Side chains for a minibinder against a bacterial four helix bundle protein

The surface to be covered on the target, a bacterial four helix bundle protein, is almost entirely helical. Small glycine, alanine and serine residues lie among larger aromatic and aliphatic ones, along with several charged side chains.

Target sequence: MRNFRELEIWQLGMQLAIKIYPLTEDWPQVHLFRLTAQILGASSAVPTNIAEGCGRSSDRDFKRYLEYALGEAFETETQVLLAFSYKLLTENEKDELIEDLHLLQRKINAFIQAIK

Starting binder, 89 residues: MSEGERLFFRLVFALRAGDAEGAIEVIEKLKEVEPDKAEALEEAKEVLEEGAGSELSEEEKYKRFVEAMKIVMKLFIEHMVEEYEKAQQ

Every structure and every change in binding described here is predicted by computation, not measured. Each trial makes a substitution in the best design so far and is compared with it. At first that is the starting design, which cannot be placed reliably on the target.

Problem 1. Pick the right word for the F9L variant's predicted binding: stronger or weaker?

Solution. Weaker. Leucine keeps this position in the binder's first helix hydrophobic but gives up the aromatic ring. The larger surface may matter, though neither design has a dependable pose to show why. F9 stays.

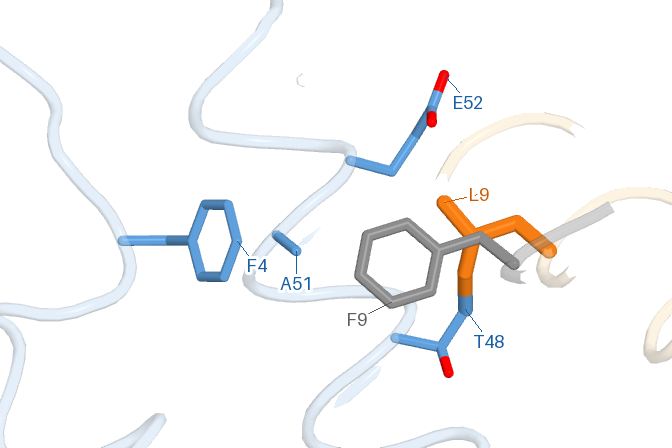
F9L is shown with the old side chain in gray, the new one in orange, and target residues F4, T48, A51 and E52 in blue. Here and below, any dashes link polar atoms that lie close in one sampled model; the discussion ignores those that don't recur across predictions.

Problem 2. Would the K74R variant be a stronger or a weaker candidate for binding the target?

Solution. Neither; it seems equivalent in the prediction. Arginine preserves the positive charge at this site in the binder's fourth helix, and the placement remains uncertain. The substitution is not kept.

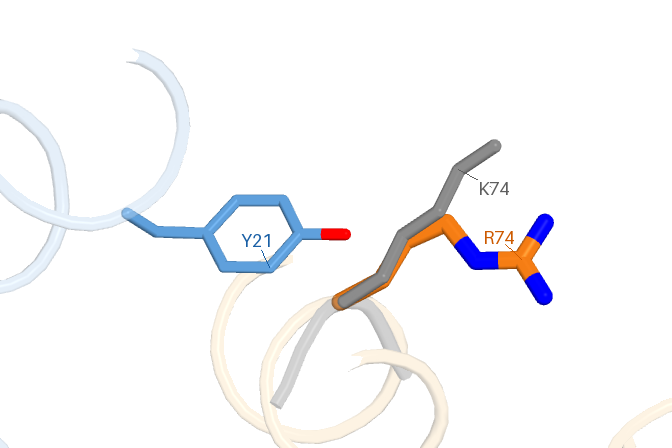
K74R is shown with target residue Y21.

Problem 3. How does R16H look for binding?

Solution. Poor; predicted binding deteriorates. A long, positive side chain in the binder's first helix becomes a shorter, mostly neutral ring. Lost reach or charge could be responsible, but there are no reliable contacts to check. R16 stays.

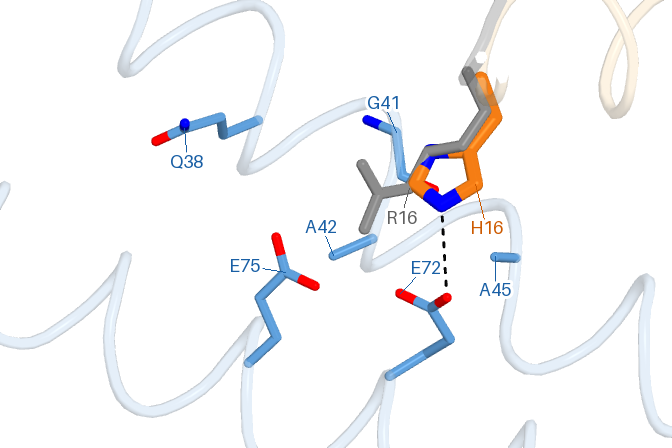
R16H is shown with target residues including Q38, G41 and E72.

Problem 4. Is stronger or weaker the word for the K70N variant's computed binding?

Solution. Weaker. Asparagine puts a short, neutral amide in place of a flexible, charged lysine in the binder's fourth helix. With no settled pose, the cause is unclear. K70 is retained.

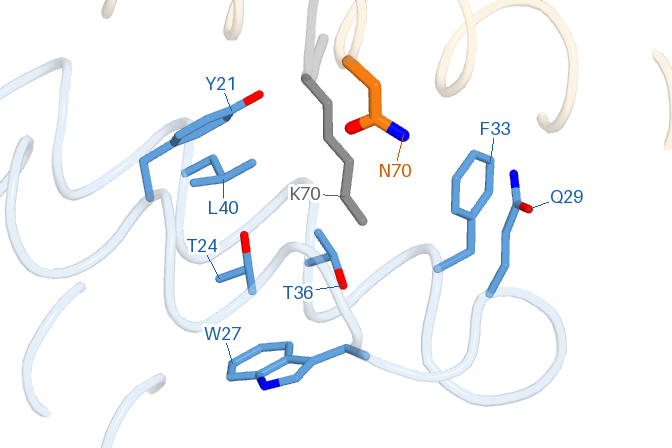
K70N is shown with target residues including Y21, T36 and L40.

Problem 5. Would Y62F make a stronger or a weaker candidate?

Solution. Neither, it seems; modelled binding is about equal. This fourth-helix residue of the binder loses its hydroxyl and keeps its ring, leaving the pose unresolved. Y62 stays.

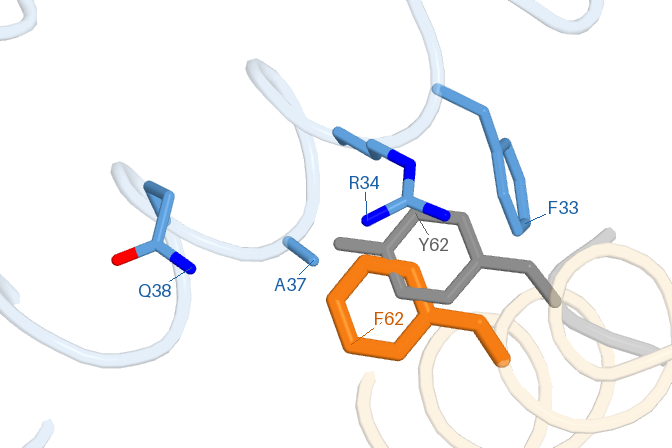
Y62F is shown with target residues F33, R34, A37 and Q38.

Problem 6. How does K70R look for binding?

Solution. Unremarkable, with predicted binding about unchanged. Arginine is long and positive like lysine, so the substitution is conservative, and it brings no clear placement on the target. It is set aside.

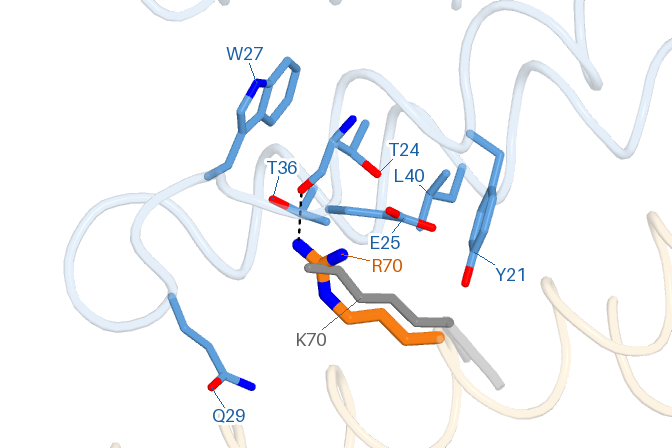
K70R is shown with target residues including Y21, E25 and T36.

Problem 7. Which word fits the K70D variant's expected binding: stronger or weaker?

Solution. Neither; about equal. Aspartate shortens the side chain and reverses its charge, so neither lost length nor lost positive charge readily explains the earlier result with asparagine. No trustworthy contacts resolve the difference, and K70 stays.

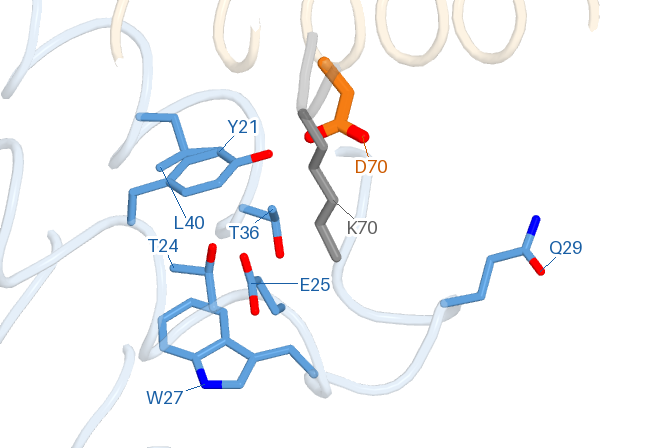
K70D is shown with target residues including Y21, E25 and Q29.

Problem 8. Would the V66L variant be a stronger or a weaker candidate for binding?

Solution. Neither; it is predicted to be equivalent. Leucine adds a little hydrophobic bulk to the binder's fourth helix without establishing where the binder sits. V66 is retained.

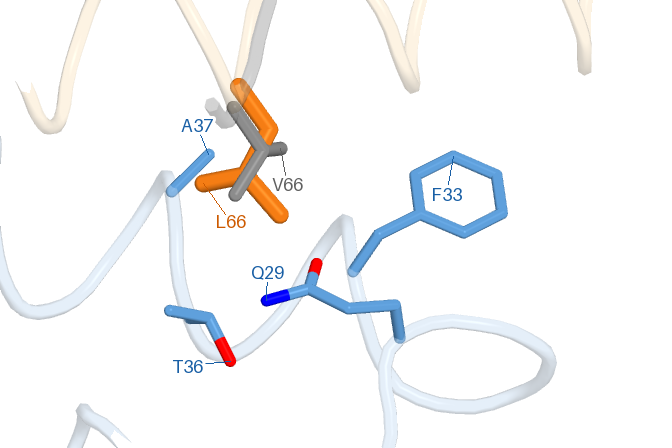
V66L is shown with target residues Q29, F33, T36 and A37.

Problem 9. How does binding look with R16Y?

Solution. Poor; computed binding declines. Tyrosine is large and can form hydrogen bonds, but like histidine it lacks arginine's dependable positive charge. That suggests a role for charge, although the pose is too uncertain to confirm it. R16 stays.

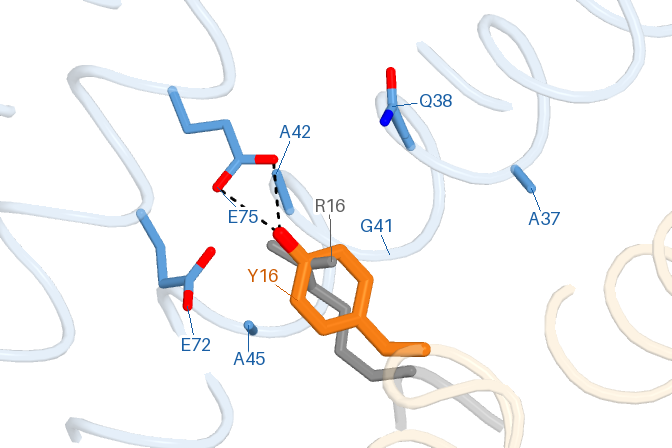
R16Y is shown with target residues including Q38, E72 and E75.

Problem 10. Pick the word for the Y62N variant's modelled binding: stronger or weaker?

Solution. Neither; about equal. A small amide replaces the whole aromatic ring, which apparently contributes little while the binder has no defined place on the target. The substitution is dropped.

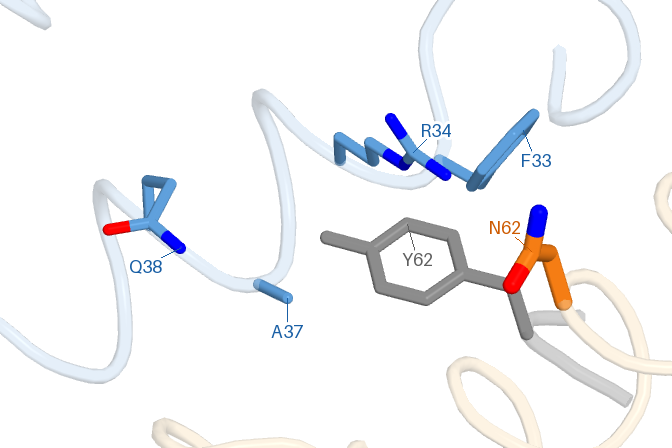
Y62N is shown with target residues F33, R34, A37 and Q38.

Problem 11. Would K63L give a stronger or a weaker candidate?

Solution. Neither; predicted binding seems equivalent. The lysine in the binder's fourth helix has no reliably assigned partners, whereas leucine rests against target Q29 and F33. A nonpolar side chain suits the F33 ring, but the contact yields no evident advantage. K63 stays.

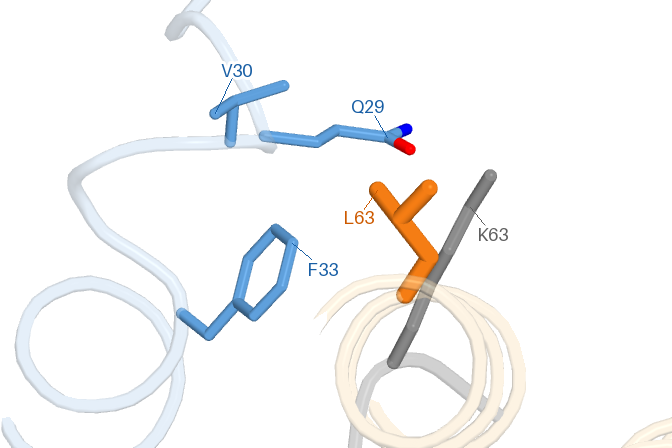
K63L is shown with target residues Q29, V30 and F33.

Problem 12. How does K63F look for binding?

Solution. Unremarkable, with little change expected. Phenylalanine meets target Q29 and F33, just as leucine does, so added hydrophobic contact here seems insufficient by itself. The starting design is still the best design so far.

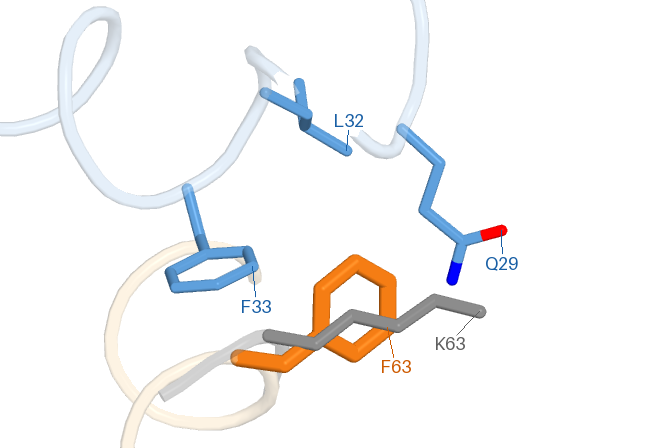
K63F is shown with target residues Q29, L32 and F33.

Problem 13. Is the R16N variant's predicted binding stronger or weaker?

Solution. Weaker. The pose is again indefinite, but a small polar amide now joins two different rings in falling short of arginine. A reasonable inference is that binder position 16 benefits from a positive charge on a long side chain. R16 is retained.

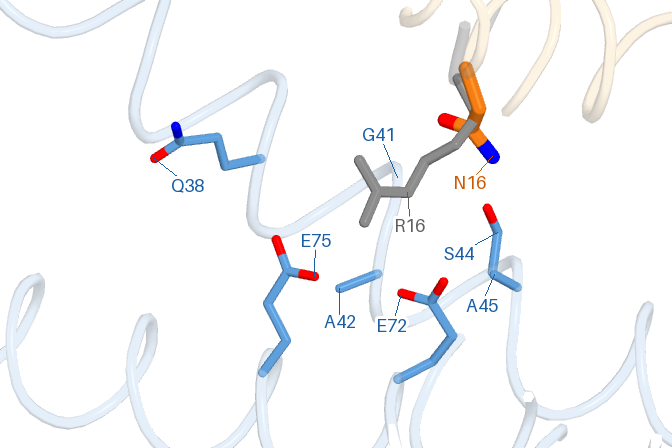
R16N is shown with target residues including G41, A42 and E72.

Problem 14. Would the E5D variant be a stronger or a weaker candidate for binding the target?

Solution. Far stronger, according to the prediction. The glutamate design has no reliable pose, while D5, in the binder's first helix, forms a salt bridge with target R5. Both acids are negative, but aspartate is one methylene shorter. It may hold the charge at a better distance with less flexibility, or alter how the start of the helix sits; the bridge alone may not explain so large a gain. E5D is carried forward.

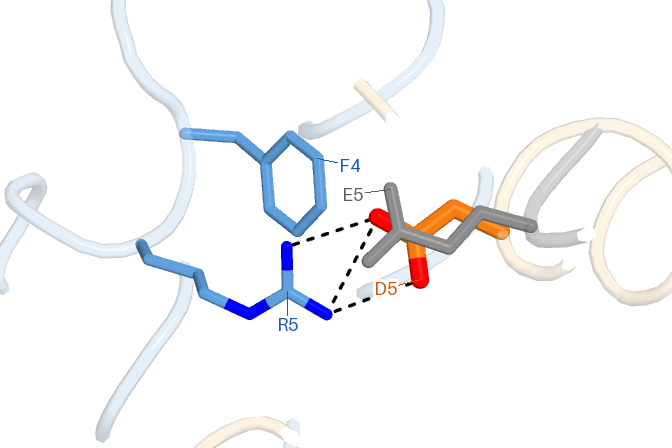
E5D is shown with target residues F4 and R5.

Problem 15. How does V81I look for binding when added to the E5D design?

Solution. Unremarkable; modelled binding holds steady. In the binder's fourth helix, valine only grazes target I18, while the larger isoleucine packs against it. Binder M80 also gains contact with target W10. These hydrophobic pairings are chemically suitable, yet bring no clear benefit, and V81 stays.

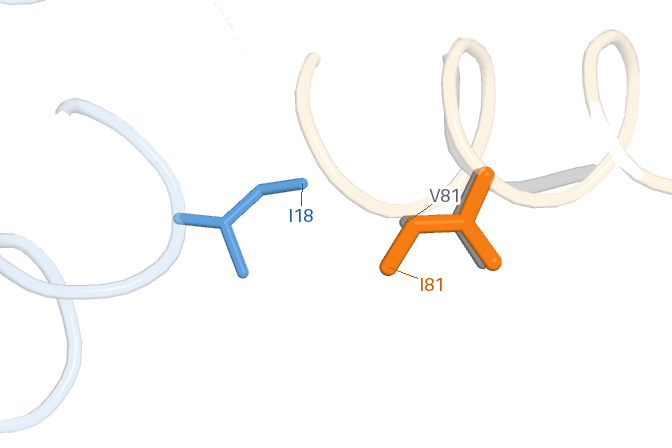
V81I is shown with target residue I18.

Problem 16. Choose the word for the M73V variant's predicted binding: stronger or weaker?

Solution. Stronger. Both methionine and valine, in the binder's fourth helix, lie against target Y21, L40 and S44, so the changes in partners occur elsewhere. Binder V66 gains target T36, binder F76 gains target P47, and binder M69 trades target A37 for G41. Meanwhile, binder R16 loses its hydrogen bond to target Q38, and binder E83 loses contact with target R5.

The compact valine may fill the same patch while letting the helix settle more favorably along the target. M73V joins E5D in the best design so far.

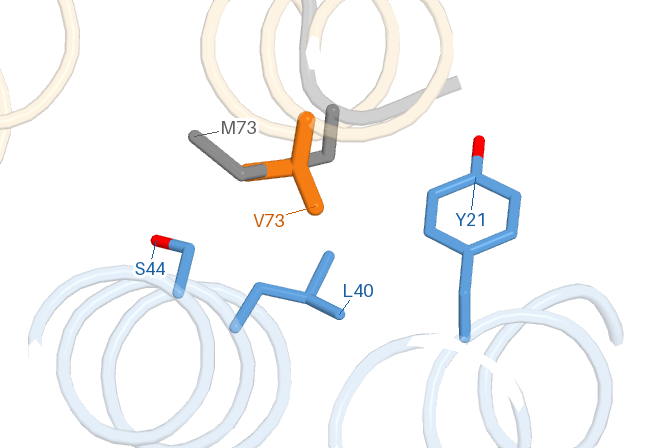
M73V is shown with target residues Y21, L40 and S44.

Problem 17. Would adding V12A make a stronger or a weaker candidate?

Solution. Weaker, the prediction suggests. Valine in the binder's first helix covers target S44 and T48, whereas alanine only brushes T48. Binder V73, F76 and Y84 also lose their contacts with target S44, P47 and R5, respectively. Binder M69 regains target A37 and binder E83 regains target R5, apparently without compensating. Valine's branched bulk probably helps seat both helices, and V12 stays.

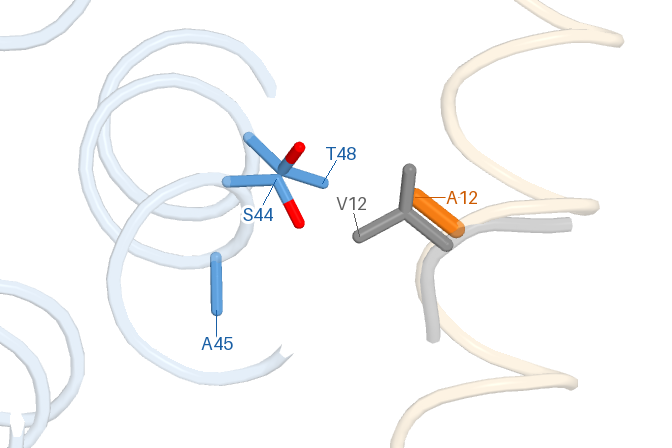
V12A is shown with target residues S44, A45 and T48.

Problem 18. How does Y62R look for binding?

Solution. Unremarkable, with computed binding about the same. Tyrosine lies against target F33, R34 and A37 and forms a hydrogen bond with Q38. Arginine keeps only the F33 packing and brings its positive charge near that of target R34. Binder V66 also loses target A37, but binder R16 recovers its hydrogen bond to target Q38, which may offset some of the cost. The substitution is not kept.

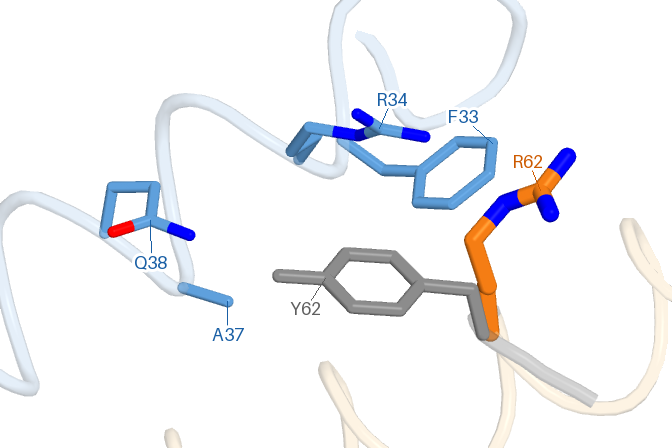
Y62R is shown with target residues F33, R34, A37 and Q38.

The best design overall is E5D+M73V. It has a confidently modelled interface and is predicted to bind far better than the starting design.

Final sequence: MSEGDRLFFRLVFALRAGDAEGAIEVIEKLKEVEPDKAEALEEAKEVLEEGAGSELSEEEKYKRFVEAMKIVVKLFIEHMVEEYEKAQQ

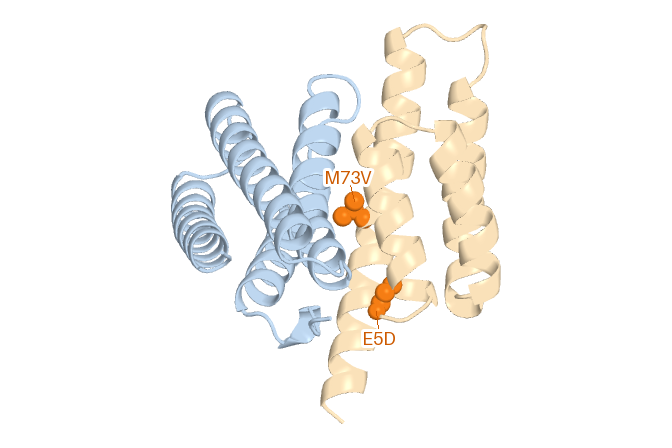
The whole final complex is shown with the target in pale blue, the binder in pale orange, and the side chains from E5D+M73V as orange spheres.

The predictions favor a binder that lays two helices across this target, with mostly hydrophobic packing supported by salt bridges. On the binder's first helix, they favor a short acid at position 5 to pair with target R5, and arginine at 16 to lie over target G41 and A42 and pair with E72. Between these, binder F9 covers target F4, T48 and A51, and binder V12 covers target S44 and T48. Binder F13, never varied, meets target T48, N49 and E52.

On the binder's fourth helix, they favor compact valine over methionine at 73, facing target Y21, L40 and S44. Binder F76, I77, M80 and Y84 extend the packing over target W10, M14, I18 and Y21, though no trial tests them. Binder positions 62, 63 and 66 surround target F33 and seem tolerant, as do 74 and 81, but most of that evidence comes from designs with uncertain poses.

The predictions argue against returning to glutamate at binder position 5, placing leucine at 9 or alanine at 12, replacing R16 with histidine, tyrosine or asparagine, and placing asparagine at 70. Extra hydrophobic bulk at 63, 66 or 81 brings no predicted gain, while both favored substitutions keep a side chain's general chemistry and shorten its reach.